Designing a minibinder against a mycobacterial fatty acid metabolism regulator

The binder covers a surface of helices and loops on the fatty acid metabolism regulator protein from Mycobacteriales. A patch of methionine, leucine and tyrosine lies there alongside charged and polar side chains. Neither this 73-residue helical minibinder nor its variants were made or tested, so all structures and binding effects are computed predictions.

Target sequence: MRSTETFTEQARRAQITTCAIEAIAELGYAQASVRKIADRAGVAMSVVLYHFGDKDALIAAVVSECYRTLFEAMVPAVDAAPTAAGKLEAHIRAHLGYLQSHSGHQVAITEIGNGFRGKGGIRLWDLPVDPEHDEARSRVELEVILGQGVESGEFRPLNPASLASAVRGAIGNAVFARTVHPGFDLDAYADDLVDAFLRACAP

Starting binder: SVSSDKSVSELIELAKKAKNLKEIAEVGDAQFEKVEELSDKGDYEYQNNPEVRKFKKLWSAKLAEFMEEERKQ

This is the structural model for those sequences.
């Protein structure tokens, strides 16, 4: 978003975006109508649409905000690691840490991924990402990390897309596991995932 | 408040008559509830209707004017 907005307008957009994340996480995507989001933010429904244009743009802003906070957690740790194995470990640990500190964001992203259908049938993965976030994403992206490790010989020959999907699945399952078992130990789980996937990648 | 059963032509006339932020917001809310209901069912043809697009353009302009007027206060 290239903004000519005042500070007050930027603050209002941020407030509405936060309320949207909360509403989606609490109610699910289908029940988090623009009206309910506006009510949570204390503004008229039309004011929400003034700031965002349409619901698709509001959802894009929600996704962008969730990714911003995720990448703020992940980029420093992944960048600091000198090896593909270290980057994979950092990715897993930072993402699971993000789930602990921003559980509402992860729930909202999951709900959007399952339920969002935008104009022309677009899905979560079709939504535009701010150019700044696109670069941050490439730095922490599992397919990139795994591909680099295979190319350099640090990892055994493997399919980066398949293994990345498995890692994402295991990380995503932490949300479900905590729902079923409130005392689920995310730190111990992170240790187990790192060990399992580094062994899977080892030559 | 404005009923969501009104035709787009009726909403256009109400938008033209709106005198403040509250009135234009109420007109917009009715239309956007209908758009959201249809899009939730996978129907995007309604919002591409020329009259619906005409309403949104008129509404957007009026809303921007009233938002600016309130900011100056």
């Amino acid at each position: 978003m290239r903004s000519t907005e005042t500070f007050t307008e930027q603050a209002r957009r941020a407030q509405i975006t936060t309320c949207a994340i909360e509403a989606i996480a609490e109610l699910g995507y289908a029940q988090a109508s623009v009206r309910k989001i506006a009510d949570r933010a204390g503004v008229a429904m039309s004011v929400v649409l003034y700031h965002f244009g349409d619901k698709d743009a509001l959802i894009a802003a929600v996704v962008s905000e969730c990714y911003r906070t995720l990448f703020e957690a992940m980029v420093p740790a992944v960048d600091a690691a000198p090896t593909a194995a270290g980057k994979l470990e950092a990715h897993i640990r930072a993402h699971l840490g993000y789930l602990q500190s921003h559980s509402g964001h992860q729930v909202a992203i999951t709900e959007i991924g399952n339920g969002f259908r935008g104009k022309g049938g677009i899905r979560l993965w079709d939504l535009p990402v701010d150019p700044e976030h696109d670069e941050a994403r490439s730095r922490v992206e599992l397919e990139v990390i795994l591909g680099q490790g295979v190319e350099s010989g640090e990892f055994r020959p493997l399919n980066p897309a398949s293994l990345a999907s498995a890692v994402r699945g295991a990380i995503g399952n932490a949300v479900f596991a905590r729902t079923v078992h409130p005392g689920f130990d995310l730190d111990a789980y992170a240790d187990d995932l790192v060990d399992a996937f580094l062994r899977a990648c080892a030559p | 408040s404005v009923s969501s059963d009104k035709s787009v032509s009726e909403l256009i006339e109400l938008a033209k008559k709106a005198k403040n932020l509250k009135e234009i917001a109420e007109v917009g809310d009715a239309q956007f509830e209908k758009v959201e209901e249809l899009s939730d069912k996978g129907d995007y043809e309604y919002q591409n209707n020329p009259e619906v697009r005409k309403f949104k353009k008129l509404w957007s302009a009026k809303l921007a004017e009233f938002m600016e007027e309130e900011r100056k206060q």

Each trial mutates the parent sequence, meaning the best binder so far, and is compared with it.

1. What does N48D do in binder helix 3, where the asparagine has no steady contact with the target? Prediction: The mutation is predicted to improve binding greatly. D48 forms a salt bridge with target K119, and binder Y44 gains a hydrogen bond to target D56, although some hydrogen bonds to target S46 disappear. The new charge pair probably secures helix 3 against the target loop. N48D is carried forward.

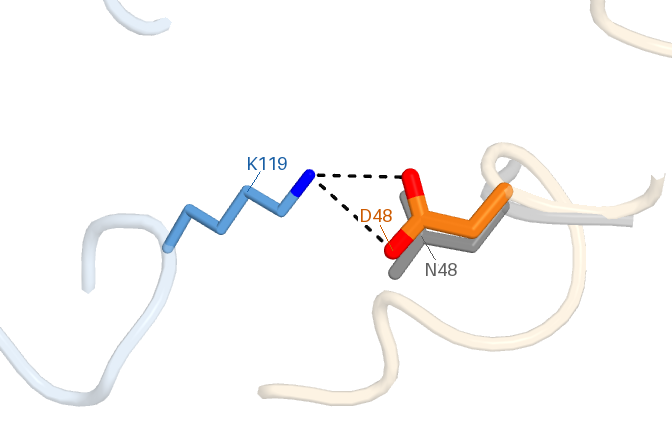
N48D beside target K119, with the old side chain in gray, the new one in orange and target residues in blue. Each close-up shows one of several predicted models, with close polar atoms joined by dashes; the discussion ignores those that don't recur across predictions.

2. Binder Y44 rests against target G118 and K119 and hydrogen bonds to target D56 and the backbone of R117 and K119. What follows from Y44K? Prediction: Predicted affinity falls sharply, and the binder can no longer be placed with confidence. Lysine lacks the flat ring and hydroxyl that seem to fit this loop.

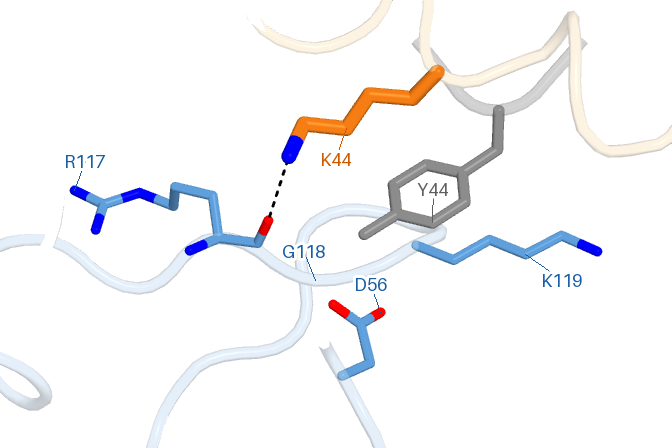
Y44K with target D56, R117, G118 and K119.

3. How does Y44D fare, putting an acid in place of the same loop-contacting tyrosine? Prediction: The variant is predicted to bind much worse. No reliable bound arrangement emerges. Although the loop carries basic residues, a short acid apparently cannot replace the reach and packing of tyrosine.

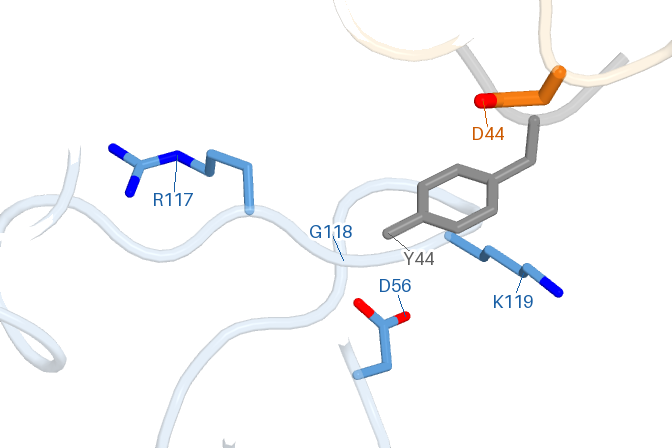
Y44D with target D56, R117, G118 and K119.

4. In binder helix 4, A64 touches target Y50. What happens with the bulkier side chain of A64I? Prediction: This variant is far inferior by the score. I64 still touches Y50, but binder Y44 loses its hydrogen bond to target D56. The branched side chain may shift the binder where alanine allows a close approach.

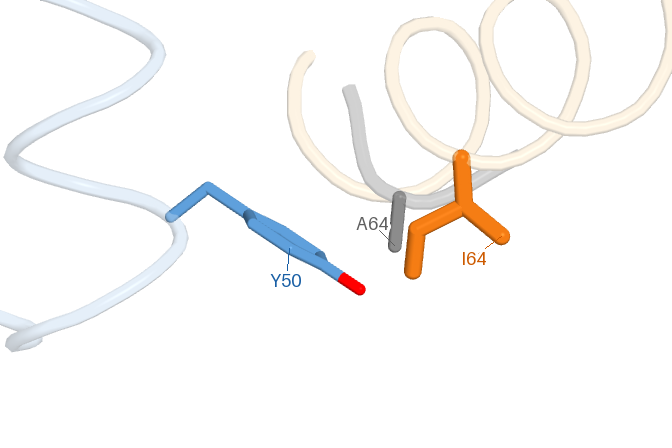
A64I beside target Y50.

5. E33, in binder helix 2, forms a salt bridge with target R35 and lies against target M45. What is the effect of E33M? Prediction: It is predicted to impair binding severely. Methionine keeps the M45 contact but loses the salt bridge, the likely main cost. Elsewhere, hydrogen bonds to target S46 return and the one to target D56 is lost.

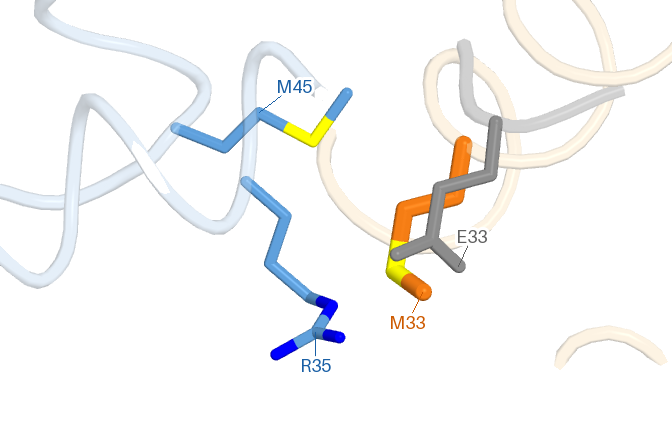
E33M with target R35 and M45.

6. Binder E36, also in helix 2, nestles against target S33, V34 and K55, hydrogen bonding to the V34 backbone and pairing with the charge of K55. What does E36Y do? Prediction: Predicted affinity falls steeply, and the binder's position becomes uncertain. A large neutral ring probably cannot reproduce a carboxylate's hold on both a backbone amide and a lysine.

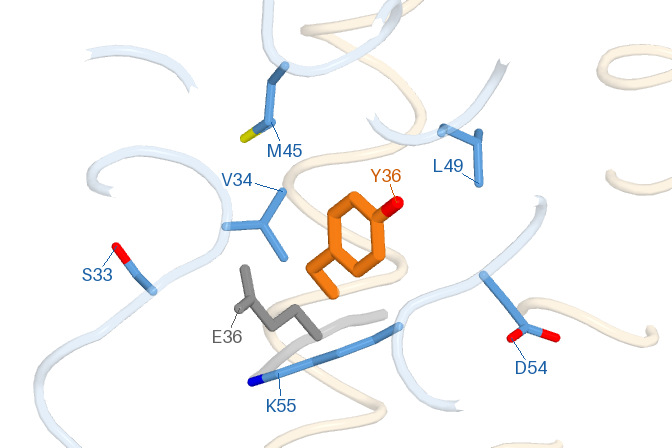
E36Y with target S33, V34, M45, L49, D54 and K55.

7. What if E33L puts leucine where the binder's glutamate meets target R35 and M45? Prediction: The variant is predicted to bind far worse. Leucine touches both residues but forms no salt bridge, suggesting that packing alone is insufficient here. Binder Y44 also loses its bond to target D56, and binder W59 its contact with target L49.

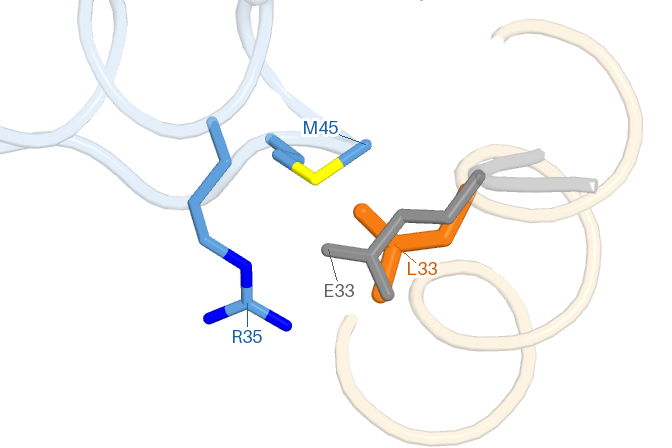
E33L with target R35 and M45.

8. Y44I swaps the binder tyrosine that engages target D56 and the R117–K119 loop for a branched hydrocarbon. How does it compare? Prediction: It is far inferior by the score, with no dependable placement on the target. Hydrophobic character alone seems a poor substitute for a ring that packs and also carries a hydrogen-bonding group.

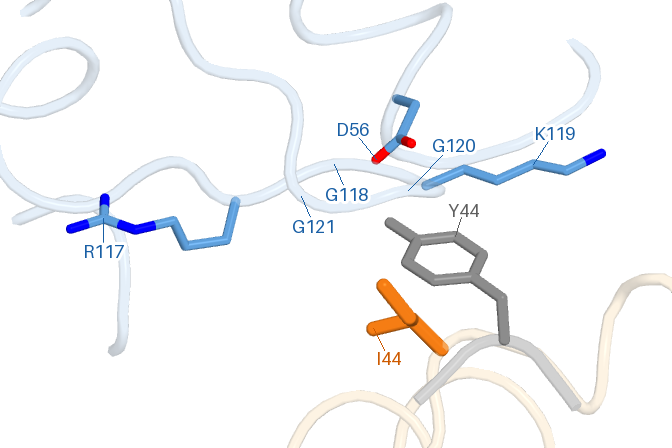
Y44I with target D56 and residues R117 through G121.

9. In binder helix 4, M67 lies against target V47 and Y50. What comes of M67L? Prediction: Predicted affinity falls a long way. Leucine retains the Y50 contact but no longer reaches V47. The hydrogen bond to target D56 goes too, and contacts around target S46 rearrange. The longer, flexible methionine may follow this surface more closely.

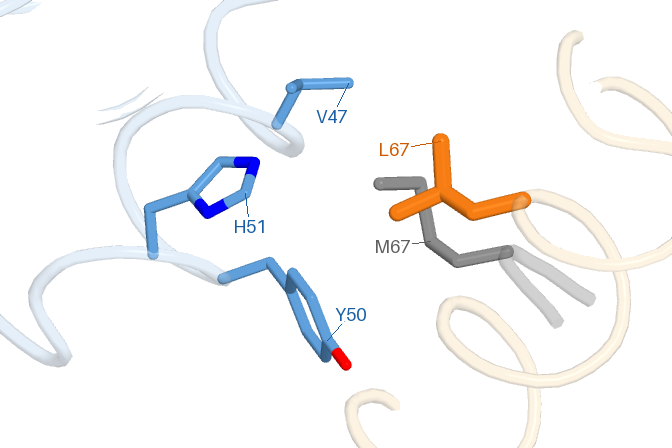
M67L with target V47, Y50 and H51.

10. What happens when E33A trims the binder side chain that pairs with target R35 and touches target M45? Prediction: The mutation is predicted to impair binding greatly. Alanine only grazes these residues, and the hydrogen bond to target D56 is lost. Added hydrogen bonds to target S46 apparently cannot make up for the missing charge pair.

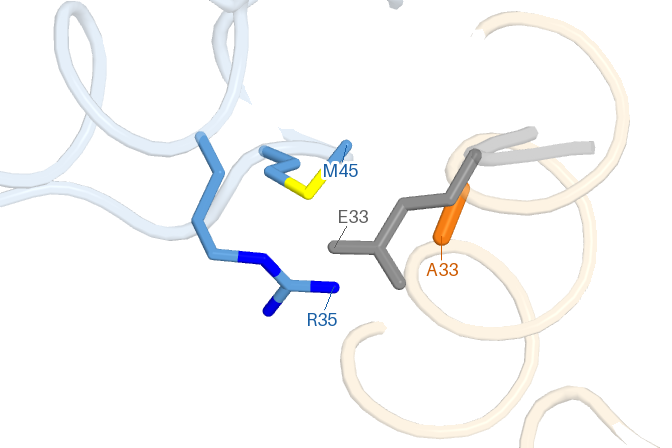
E33A with target R35 and M45.

11. Binder D48 forms the salt bridge to target K119. How does D48P fare? Prediction: The variant is predicted to bind much worse, and its bound orientation is unclear. Proline removes the charge and may also distort helix 3, two effects this trial cannot separate.

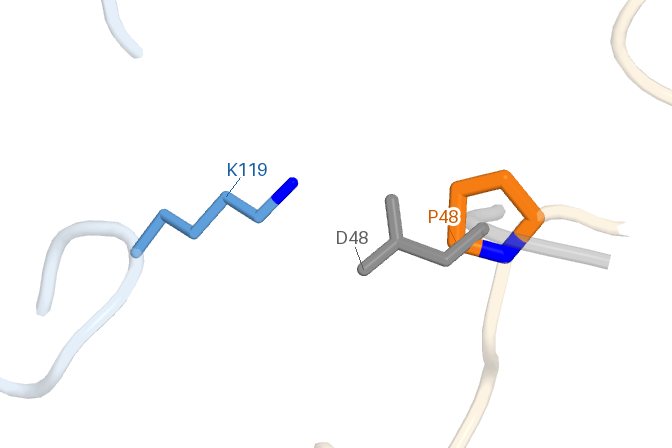
D48P, overlaid on the parent's pose, beside target K119.

12. E33Q turns the binder acid facing target R35 and M45 into an amide of similar size. What is the result? Prediction: Predicted affinity falls sharply. Glutamine keeps the M45 contact without the salt bridge, and hydrogen bonds elsewhere shift as they do with E33M. Because the shape changes so little, lost charge is the likeliest cause.

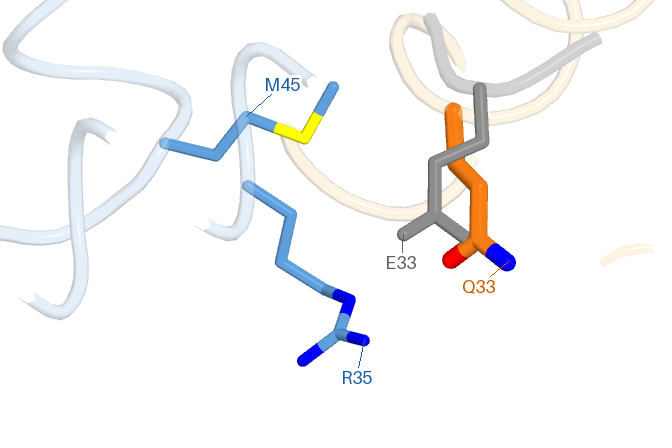
E33Q with target R35 and M45.

13. What does E33D do, shortening the binder's contact to target R35 and M45 by one carbon? Prediction: Predicted affinity is about unchanged. Aspartate gives up the M45 contact but keeps the R35 salt bridge. Together with the four neutral replacements, this suggests that charge matters more than packing here. The parent sequence keeps E33.

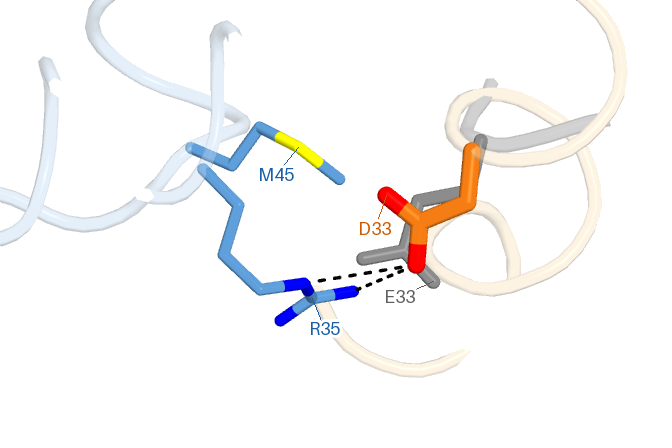
E33D with target R35 and M45.

14. In binder helix 4, K56 donates a hydrogen bond to the backbone of target G53. What follows the charge reversal K56E? Prediction: The variant is far inferior by the score. E56 finds no lasting partner, and several contacts elsewhere are lost, although hydrogen bonds to target S46 appear. A carboxylate cannot donate to a backbone carbonyl and may be repelled by nearby target D54.

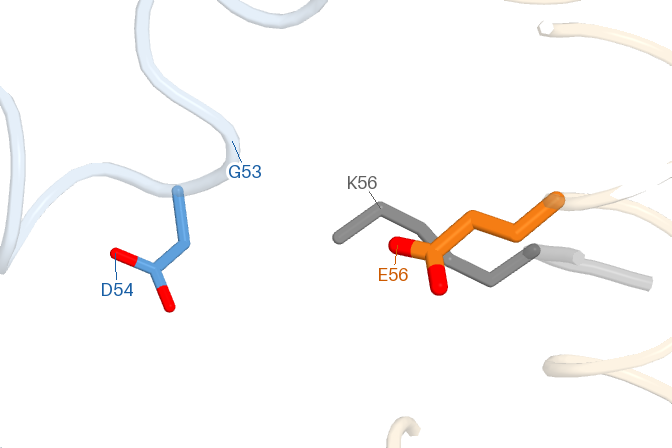
K56E with target G53 and D54.

15. Binder S60, in helix 4, makes no consistent target contact. What is the effect of S60F? Prediction: The variant is predicted to bind better. F60 settles against target L49 and G53, while binder K56 loses its hydrogen bond to G53 and binder A64 its contact with target Y50. Burial of the ring probably outweighs those losses. S60F joins N48D in the parent sequence.

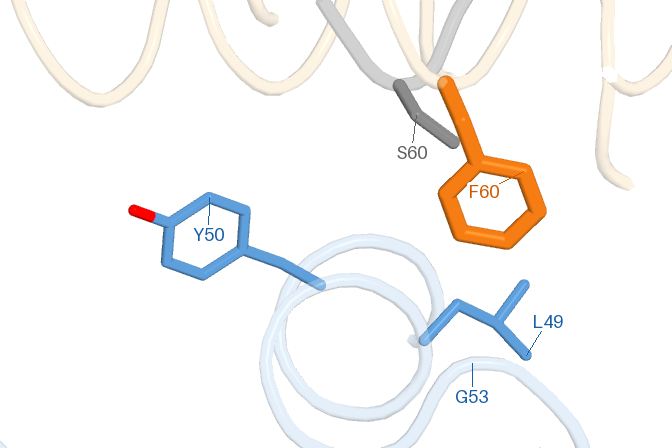
S60F with target L49, Y50 and G53.

16. With binder F60 resting on target L49 and G53, how does F60E compare? Prediction: The mutation is predicted to impair binding. Glutamate leaves L49 and only brushes G53. Binder K56 regains its bond to G53 and binder R71 gains packing against target E9, but binder D40 loses a hydrogen bond to target Y29. This spot seems to suit a nonpolar ring better than an acid, and F60 stays.

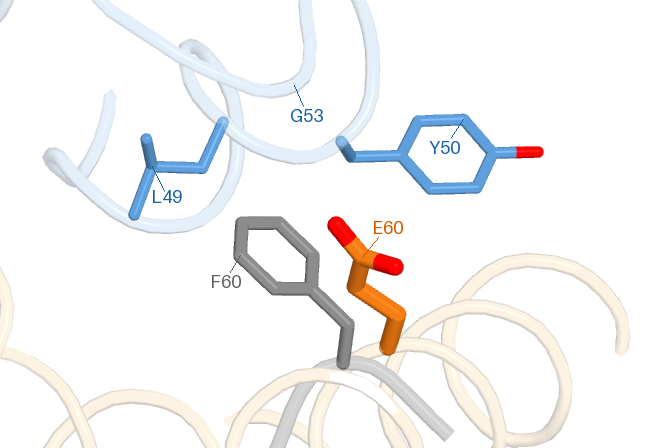
F60E with target L49, Y50 and G53.

The best design overall is N48D/S60F, which is predicted to bind far better than the start and has a confidently modelled interface.

Final binder: SVSSDKSVSELIELAKKAKNLKEIAEVGDAQFEKVEELSDKGDYEYQDNPEVRKFKKLWFAKLAEFMEEERKQ

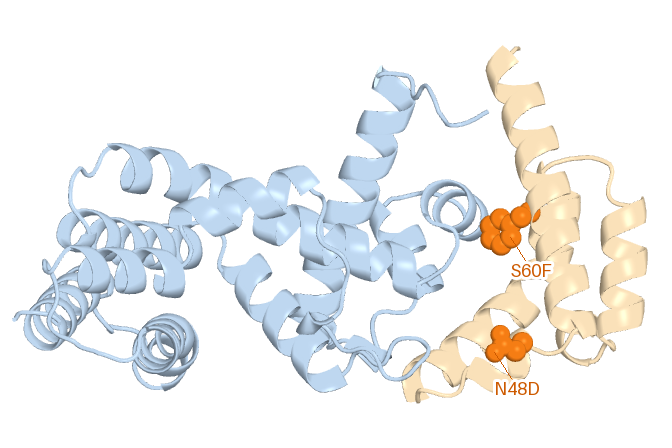
The whole final complex, with the target in pale blue, the binder in pale orange and the N48D/S60F side chains as orange spheres.

The predictions favor a binder that meets the target's basic residues with acids: glutamate or aspartate at position 33 for target R35, glutamate at 36 for target K55 and the V34 backbone, and aspartate at 48 for target K119. At binder position 44 they favor tyrosine, which both packs and hydrogen bonds at target D56 and the R117–K119 loop.

Along binder helix 4 they favor well-fitted nonpolar side chains over target L49 and Y50: phenylalanine at 60, a small alanine at 64 and a flexible methionine at 67. Binder F32, W59 and L63 also cover this patch, and binder D40 and R71 add salt bridges to target K55 and E9, though no trial tests these five positions.

The changes to avoid, by these predictions, are removing the binder's charge at 33, 36 or 48, giving up the ring at 44, placing glutamate at 56 or 60, and introducing branched side chains at 64 or 67. Extra hydrogen bonds to target S46 do not appear to compensate for such losses.